# Editing a nanobody against a dihydroxyacetone kinase-like protein

A glutamate projects from a loop beside the helices of the target, a dihydroxyacetone kinase-like protein from Rhizobiaceae. The starting nanobody holds it with both an arginine and a serine. All structures and binding effects here are computed predictions, and none has been measured.

Target: MIRSLDLIEMFSEIAVAMTENRERLCQLDSEGGDGDHGMTMTYVFTALEDAFSALEPAATTPAELFDMTAETFLKVDSRAAALYASGFRRAGSVLMRRKTISPEEFGKALSAIGSSFRDKGKPGVERRNVADVWELAIGAYLDSLKQGLTLPEALDTALAAANNNRTMAEAGRKAGSDNKPDFTGYDAGGASALLIIRAMRDTFSE

Starting nanobody: QVQLVESGGGLVQAEGSLRLSCLVSGDTIRKKIMGWYRQAPGKQREFVARILRRGTTAYADSVRGRFTISKDNSKKTLYLQMGSLQPEDTAVYYCRLLEDPSYWGQGTQVTVSS

Folding the sequences together gives this model.
């Protein structure tokens, strides 16, 4: 079962990942966007970290965390923020207001986020966008749960699927050699989605 | 059953340093989320620093670069190294073990004089 404490930790890991990759994401964004995607994602997730630090985890539900995340994205005027705001609102609405959620309920919330990207996003043609990355990751996650795999195993598979636009040698080398994800083949939204999936995997790996 | 006891507070002049300790009894602190909070007179308790299960650290903007959170699992102790202290850092500092339920220490007073 997944507790609000586990999700607060996950959001803190995401905030760190966005901060560490801010300039790289902005550089990717300047190739086809406004050049501020890394700033936007870093701002939102660090604001969430501050807001979540005031919470008592035992008195907070996972659904409430997703609602707060949606509210925080709404404060930013960008297309990426609008997609995430709608996505996290949908995720909050499909969850029961319980103290814990199952890996399957987590999968429903993640699928709800993905529906916003599909409904309001544009299809990626040359480079993977947020919708492409999310669909690959969450599809693999749900399939793994159907096969009886554990939450950590399902998230390992989700991350592997999200990385499946590179040769295995390149993926293995980057993962072992310099601690920075390879963004080749992703736009800025796809790259930040990859960082989110990686943070989820890292949070639940033990 | 779990208890958190803070120590290391006191009176210090501006630009000084202090090191706070939080001893945990009754449980391990290995792979636990822990943090420091503070409450100035007449204000709400506010976040200062947090250390996550995997060692990632986070800080409030007002202390980033001046304070360092760390822990020693074998001594069951959480630390806060506070440098470049200013009068606005004056508060009661609380240790927190973020669990379900959370545990809090009783607090230690830090007073920074100008």
């Amino acid at each position: 079962m997944i507790r609000s404490l586990d999700l607060i930790e996950m959001f803190s890991e995401i905030a760190v990942a966005m901060t560490e990759n801010r300039e790289r994401l902005c550089q990717l964004d300047s190739e086809g966007g406004d050049g501020d995607h890394g700033m936007t994602m870093t701002y939102v997730f660090t604001a969430l970290e501050d807001a979540f630090s005031a919470l008592e985890p035992a008195a907070t539900t996972p659904a409430e965390l997703f609602d707060m995340t949606a509210e925080t994205f709404l404060k930013v005027d960008s297309r990426a923020a609008a997609l995430y705001a709608s996505g996290f609102r949908r995720a909050g609405s499909v969850l029961m207001r319980r103290k814990t959620i199952s890996p399957e309920e987590f999968g429903k919330a993640l699928s709800a986020i993905g529906s916003s990207f599909r409904d309001k996003g544009k299809p990626g043609v040359e480079r993977r966008n947020v919708a492409d990355v999310w669909e690959l990751a969450i599809g693999a996650y749900l399939d793994s749960l159907k096969q009886g795999l554990t939450l950590p195993e399902a998230l390992d598979t989700a991350l592997a699927a999200a990385n499946n636009n590179r040769t295995m040698a390149e993926a293995g080398r980057k993962a072992g050699s310099d601690n920075k994800p390879d963004f080749t083949g992703y736009d800025a939204g796809g790259a930040s989605a990859l960082l989110i999936i990686r943070a989820m995997r890292d949070t639940f790996s033990e | 059953q779990v208890q958190l006891v803070e120590s290391g507070g006191g009176l210090v002049q501006a630009e000084g340093s202090l090191r706070l300790s939080c001893l945990v009894s009754g449980d391990t602190i290995r792979k636990k989320i822990m943090g420091w909070y503070r409450q100035a007179p007449g204000k709400q308790r506010e976040f200062v620093a947090r250390i996550l299960r995997r060692g990632t650290t986070a800080y409030a903007d007002s202390v980033r670069g001046r304070f360092t959170i760390s822990k020693d699992n074998s001594k069951k102790t959480l630390y806060l190294q506070m440098g470049s202290l200013q009068p606005e850092d004056t508060a009661v500092y609380y240790c927190r073990l973020l669990e379900d339920p959370s545990y809090w220490g009783q607090g230690t007073q830090v007073t920074v004089s100008s």

Numbering is sequential along each chain, not by an antibody scheme. Target residues are labelled as such, and all others are the nanobody's. Each trial is compared with the working design, the best so far.

## Trial 1

Q: What does p.Lys31Tyr + p.Thr56Phe + p.Arg96Phe do?

A: It ranks far lower and is discarded. CDR1's Lys31 only grazes the target, but CDR2's Thr56 hydrogen-bonds to target Glu13. CDR3's Arg96 forms a salt bridge with that loop glutamate, target Glu56, and bonds to the target Leu55 backbone. Phenylalanine can supply none of these bonds. The variant has no reliable placement, and no single edit can be blamed.

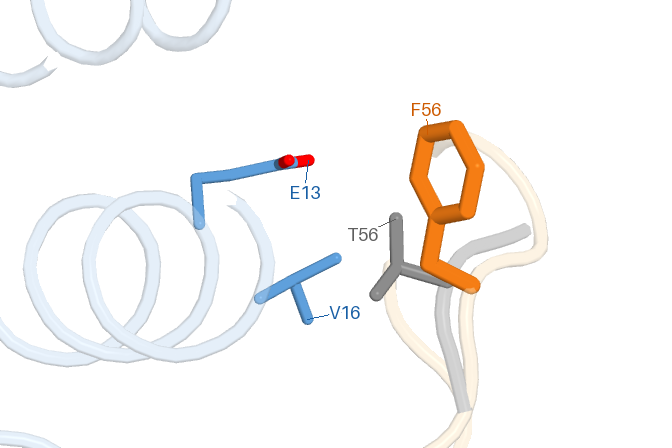
p.Thr56Phe, laid onto the earlier pose near target Glu13 and Val16, with the old side chain gray, the new orange and target residues blue. Only one of the repeated predictions is pictured each time, with dashes for its possible hydrogen bonds; some don't hold up in repeat predictions, and the text doesn't count them.

## Trial 2

Q: How does p.Leu52Lys + p.Arg96Lys fare?

A: Predicted affinity falls sharply, and the pair is dropped. CDR2's Leu52 rests against target Glu9 and Ser12, and lysine puts a charge there. At 96, lysine keeps the charge but lacks arginine's broad hydrogen-bonding head. Either could matter, as the new pose is uncertain.

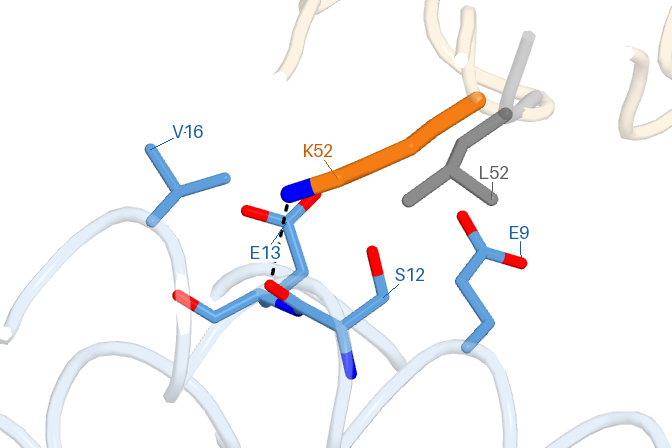
p.Leu52Lys beside target Glu9, Ser12, Glu13 and Val16.

## Trial 3

Q: What follows from p.Lys31His + p.Leu52Asn?

A: The rank is about level, so the working design stays. His31 makes no lasting contact. Asn52 still touches target Glu9 and hydrogen-bonds to target Ser12, suggesting that a neutral polar residue can replace leucine here.

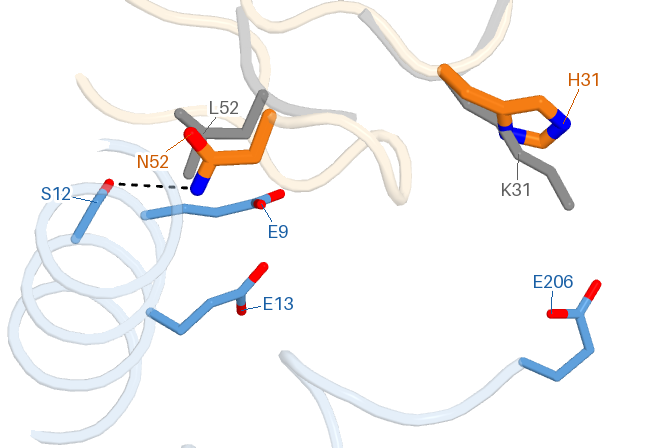
p.Leu52Asn + p.Lys31His with target Glu9, Ser12, Glu13 and Glu206.

## Trial 4

Q: What happens with p.Arg96His alone?

A: It is predicted to impair binding severely and is rejected. No dependable pose emerges. Shorter and mostly uncharged, histidine probably cannot reproduce arginine's bonds to target Leu55 and Glu56. Losing Arg96 may thus be enough to explain trials 1 and 2.

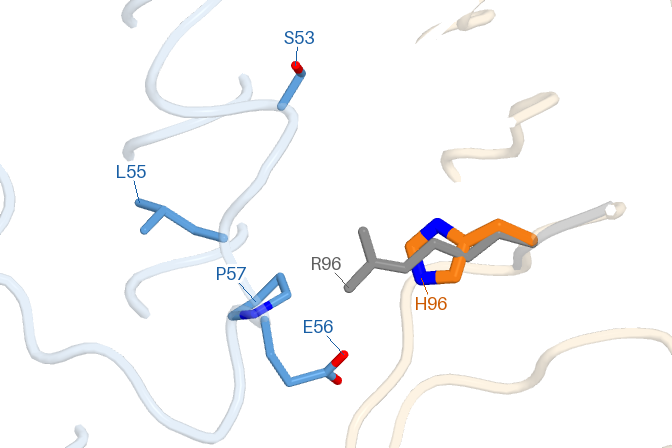
p.Arg96His, laid onto the earlier pose near target Ser53, Leu55 and Glu56.

## Trial 5

Q: How does p.Arg54Leu in CDR2 compare?

A: It ranks lower and is set aside. Arg54 lies against target Asp202, while the variant's placement is unclear. A long, positive side chain plausibly suits this acidic edge better than a hydrophobic one.

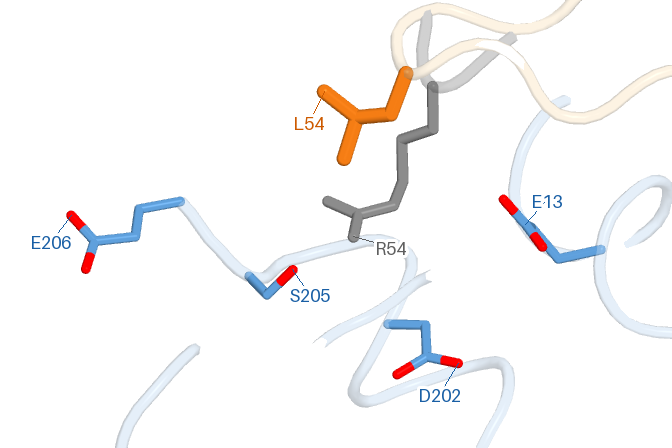
p.Arg54Leu near target Glu13, Asp202 and Glu206.

## Trial 6

Q: What is the effect of p.Arg53Glu in CDR2?

A: Predicted affinity falls, and Arg53 stays. It meets target Glu9 through packing, a backbone hydrogen bond and a salt bridge. Reversing the charge removes an attraction this design may need, though the variant's pose is too uncertain to confirm that.

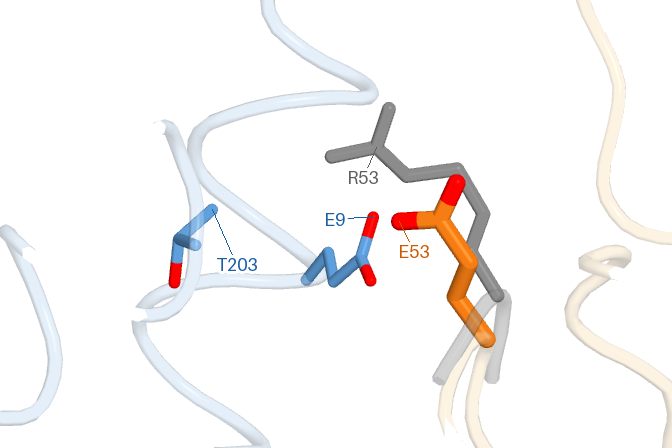
p.Arg53Glu beside target Glu9 and Thr203.

## Trial 7

Q: Where does p.Ile33Leu + p.Leu52Lys + p.Arg96Pro rank?

A: Far lower, so none is kept. CDR1's Ile33 touches target Leu5 and Glu9, but the variant finds no convincing pose. Proline removes Arg96's bonds and constrains the backbone, which could mask whatever the other edits do.

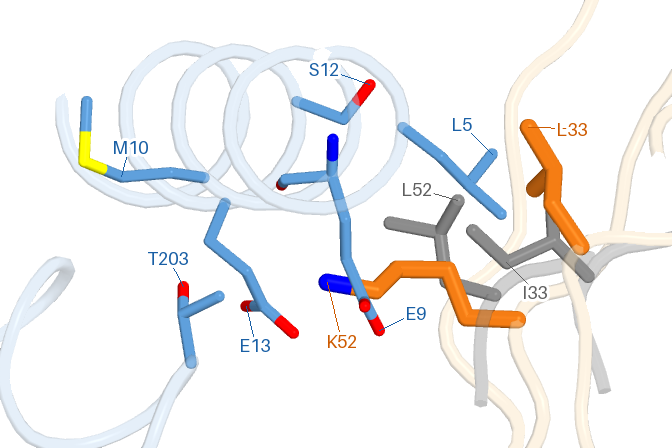
p.Leu52Lys + p.Ile33Leu, laid onto the earlier pose near target Leu5, Glu9 and Ser12.

## Trial 8

Q: What does p.Ala58Leu in CDR2 do?

A: It is predicted to strengthen binding greatly and enters the working design. Alanine hardly reaches target Glu49, whereas leucine nestles against target Ser12, Val16 and Glu49. The larger nonpolar side chain probably fills unused space between helices. Elsewhere, Asp100 gains a salt bridge with target Arg3.

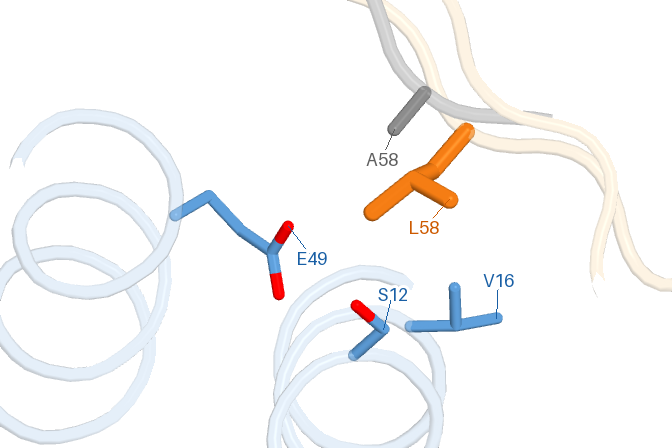
p.Ala58Leu among target Ser12, Val16 and Glu49.

## Trial 9

Q: What comes of p.Arg50Asn + p.Arg53Asn in CDR2?

A: The pair ranks much lower and is dropped. In the working design, Arg50 bonds to target Ser12 and forms a salt bridge with target Glu49, while Arg53 pairs with target Asp6 and Glu9. The asparagines manage only hydrogen bonds, to target Glu49 and Glu9 respectively. Lost charge pairing is a likely cause, though neither edit is isolated.

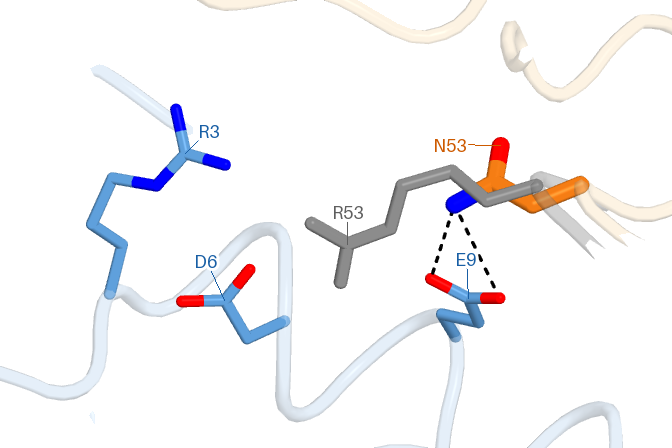
p.Arg53Asn near target Arg3, Asp6 and Glu9.

## Trial 10

Q: How does p.Ser102Ala in CDR3 fare?

A: It is predicted to weaken binding and is not kept. Serine hydrogen-bonds to target Glu56 through both backbone and side chain. Alanine retains only the backbone bond, so the missing hydroxyl probably explains the cost.

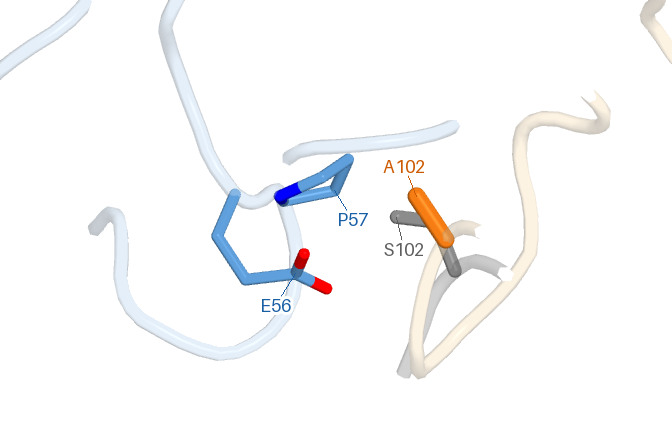
p.Ser102Ala beside target Glu56 and Pro57.

## Trial 11

Q: What about p.Thr56Arg + p.Glu99Thr + p.Ser102Ala?

A: Predicted affinity rises, and all three join the working design. Arg56 trades threonine's hydrogen bond for salt bridges with target Glu13 and Glu20, still touching target Val16. CDR3's Thr99 remains peripheral but removes a negative charge near target Glu56. Ala102 now touches target Pro57. Since that edit ranks lower alone, the gain probably comes from its companions, with Arg56 offering the clearest chemistry.

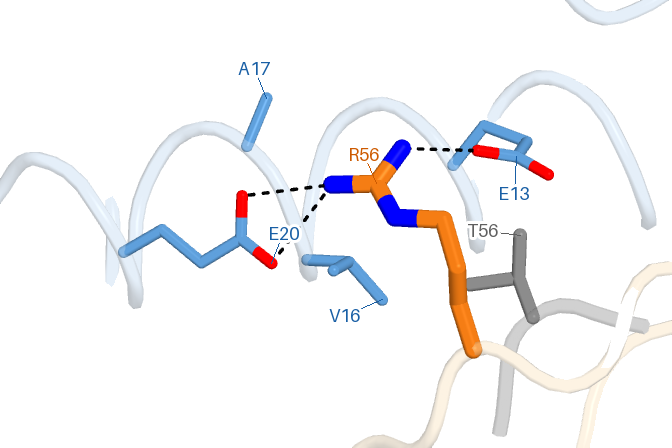
p.Thr56Arg with target Glu13, Val16 and Glu20.

## Trial 12

Q: What does p.Ile33Leu + p.Pro101Lys bring?

A: The pair is predicted to improve binding and is carried forward. Leu33 contacts target Glu9 as isoleucine does, and CDR3's Lys101, like proline, only brushes the target Glu56 loop. These contacts do not explain the gain. Elsewhere, Tyr37 gains a bond to the target Glu49 backbone and Asp100 loses an unfavorable approach to target Glu56, so the interface may settle differently.

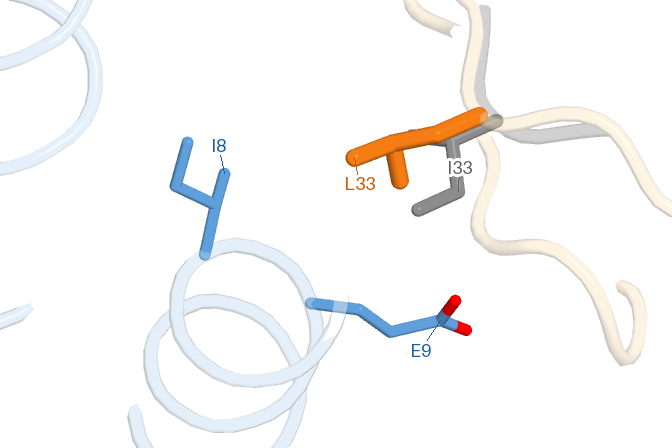
p.Ile33Leu beside target Ile8 and Glu9.

## Trial 13

Q: How does p.Arg53Glu fare in the current working design?

A: Its rank is essentially unchanged, and it is not adopted. Glu53 still lies against target Glu9, without the salt bridge or backbone bond. Given the fall in trial 6, contacts acquired since then may make this charge dispensable.

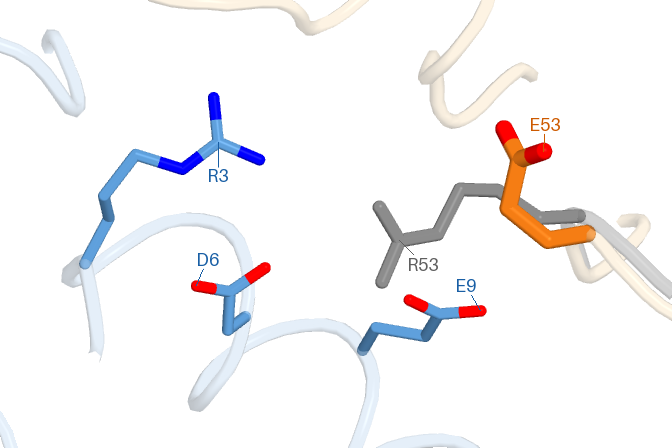
p.Arg53Glu near target Arg3, Asp6 and Glu9.

## Trial 14

Q: What results from p.Arg53Lys + p.Asp100Glu?

A: Predicted affinity holds steady, as does the working design. Lys53 keeps the salt bridge with target Glu9 but loses the backbone bond and approaches the like-charged target Arg3. In CDR3, Glu100 preserves aspartate's salt bridge with target Arg3 and its backbone bond to target Ala58.

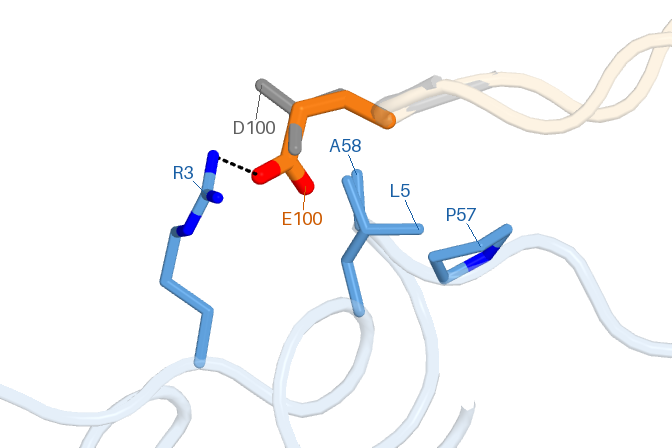
p.Asp100Glu with target Arg3, Leu5 and Ala58.

## Trial 15

Q: What does p.Asp100Ser do?

A: It ranks about the same and is not taken up. Serine loses the salt bridge with target Arg3 but keeps the backbone-to-backbone bond with target Ala58, suggesting that the charge pair adds little.

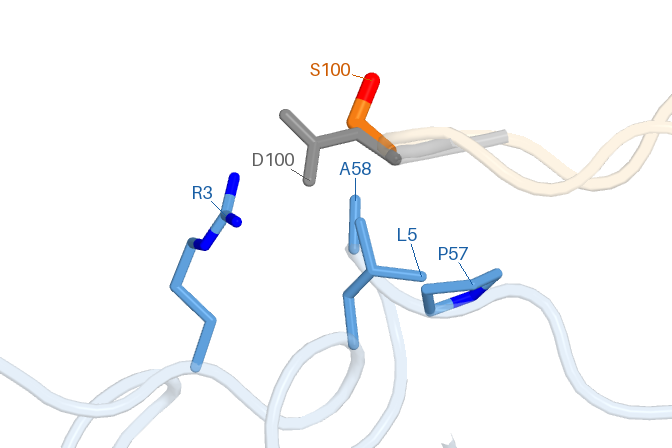
p.Asp100Ser with target Arg3, Leu5 and Ala58.

## What this target wants

The best design comes from trial 12 and ranks far higher than the start, with a confidently modelled interface. It carries p.Ile33Leu + p.Thr56Arg + p.Ala58Leu + p.Glu99Thr + p.Pro101Lys + p.Ser102Ala.

Final nanobody: QVQLVESGGGLVQAEGSLRLSCLVSGDTIRKKLMGWYRQAPGKQREFVARILRRGRTLYADSVRGRFTISKDNSKKTLYLQMGSLQPEDTAVYYCRLLTDKAYWGQGTQVTVSS

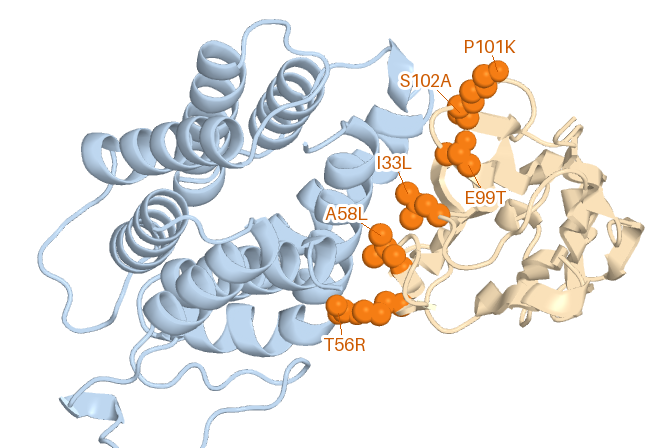
The final complex, with the target pale blue, the nanobody pale orange and side chains that differ from the start as orange spheres.

The predictions favor nonpolar packing surrounded by positive charge. Leucine at 58, against target Val16, is the clearest single gain. Arginine suits 96, where it finally bonds to the backbone of target Ser53 and Leu55, and 54, beside target Asp202. With support only from combined edits, it also suits 50, facing target Glu49, and 56, facing target Glu13 and Glu20.

Positions 52 and 100 appear more tolerant, as does 53 once the other gains are in place. At 100 and 102, backbone bonds to the target loop persist through the edits. The predictions argue against replacing Arg96, even with lysine, putting leucine at 54, neutralizing Arg50 and Arg53 together, or removing the Ser102 hydroxyl without compensating edits.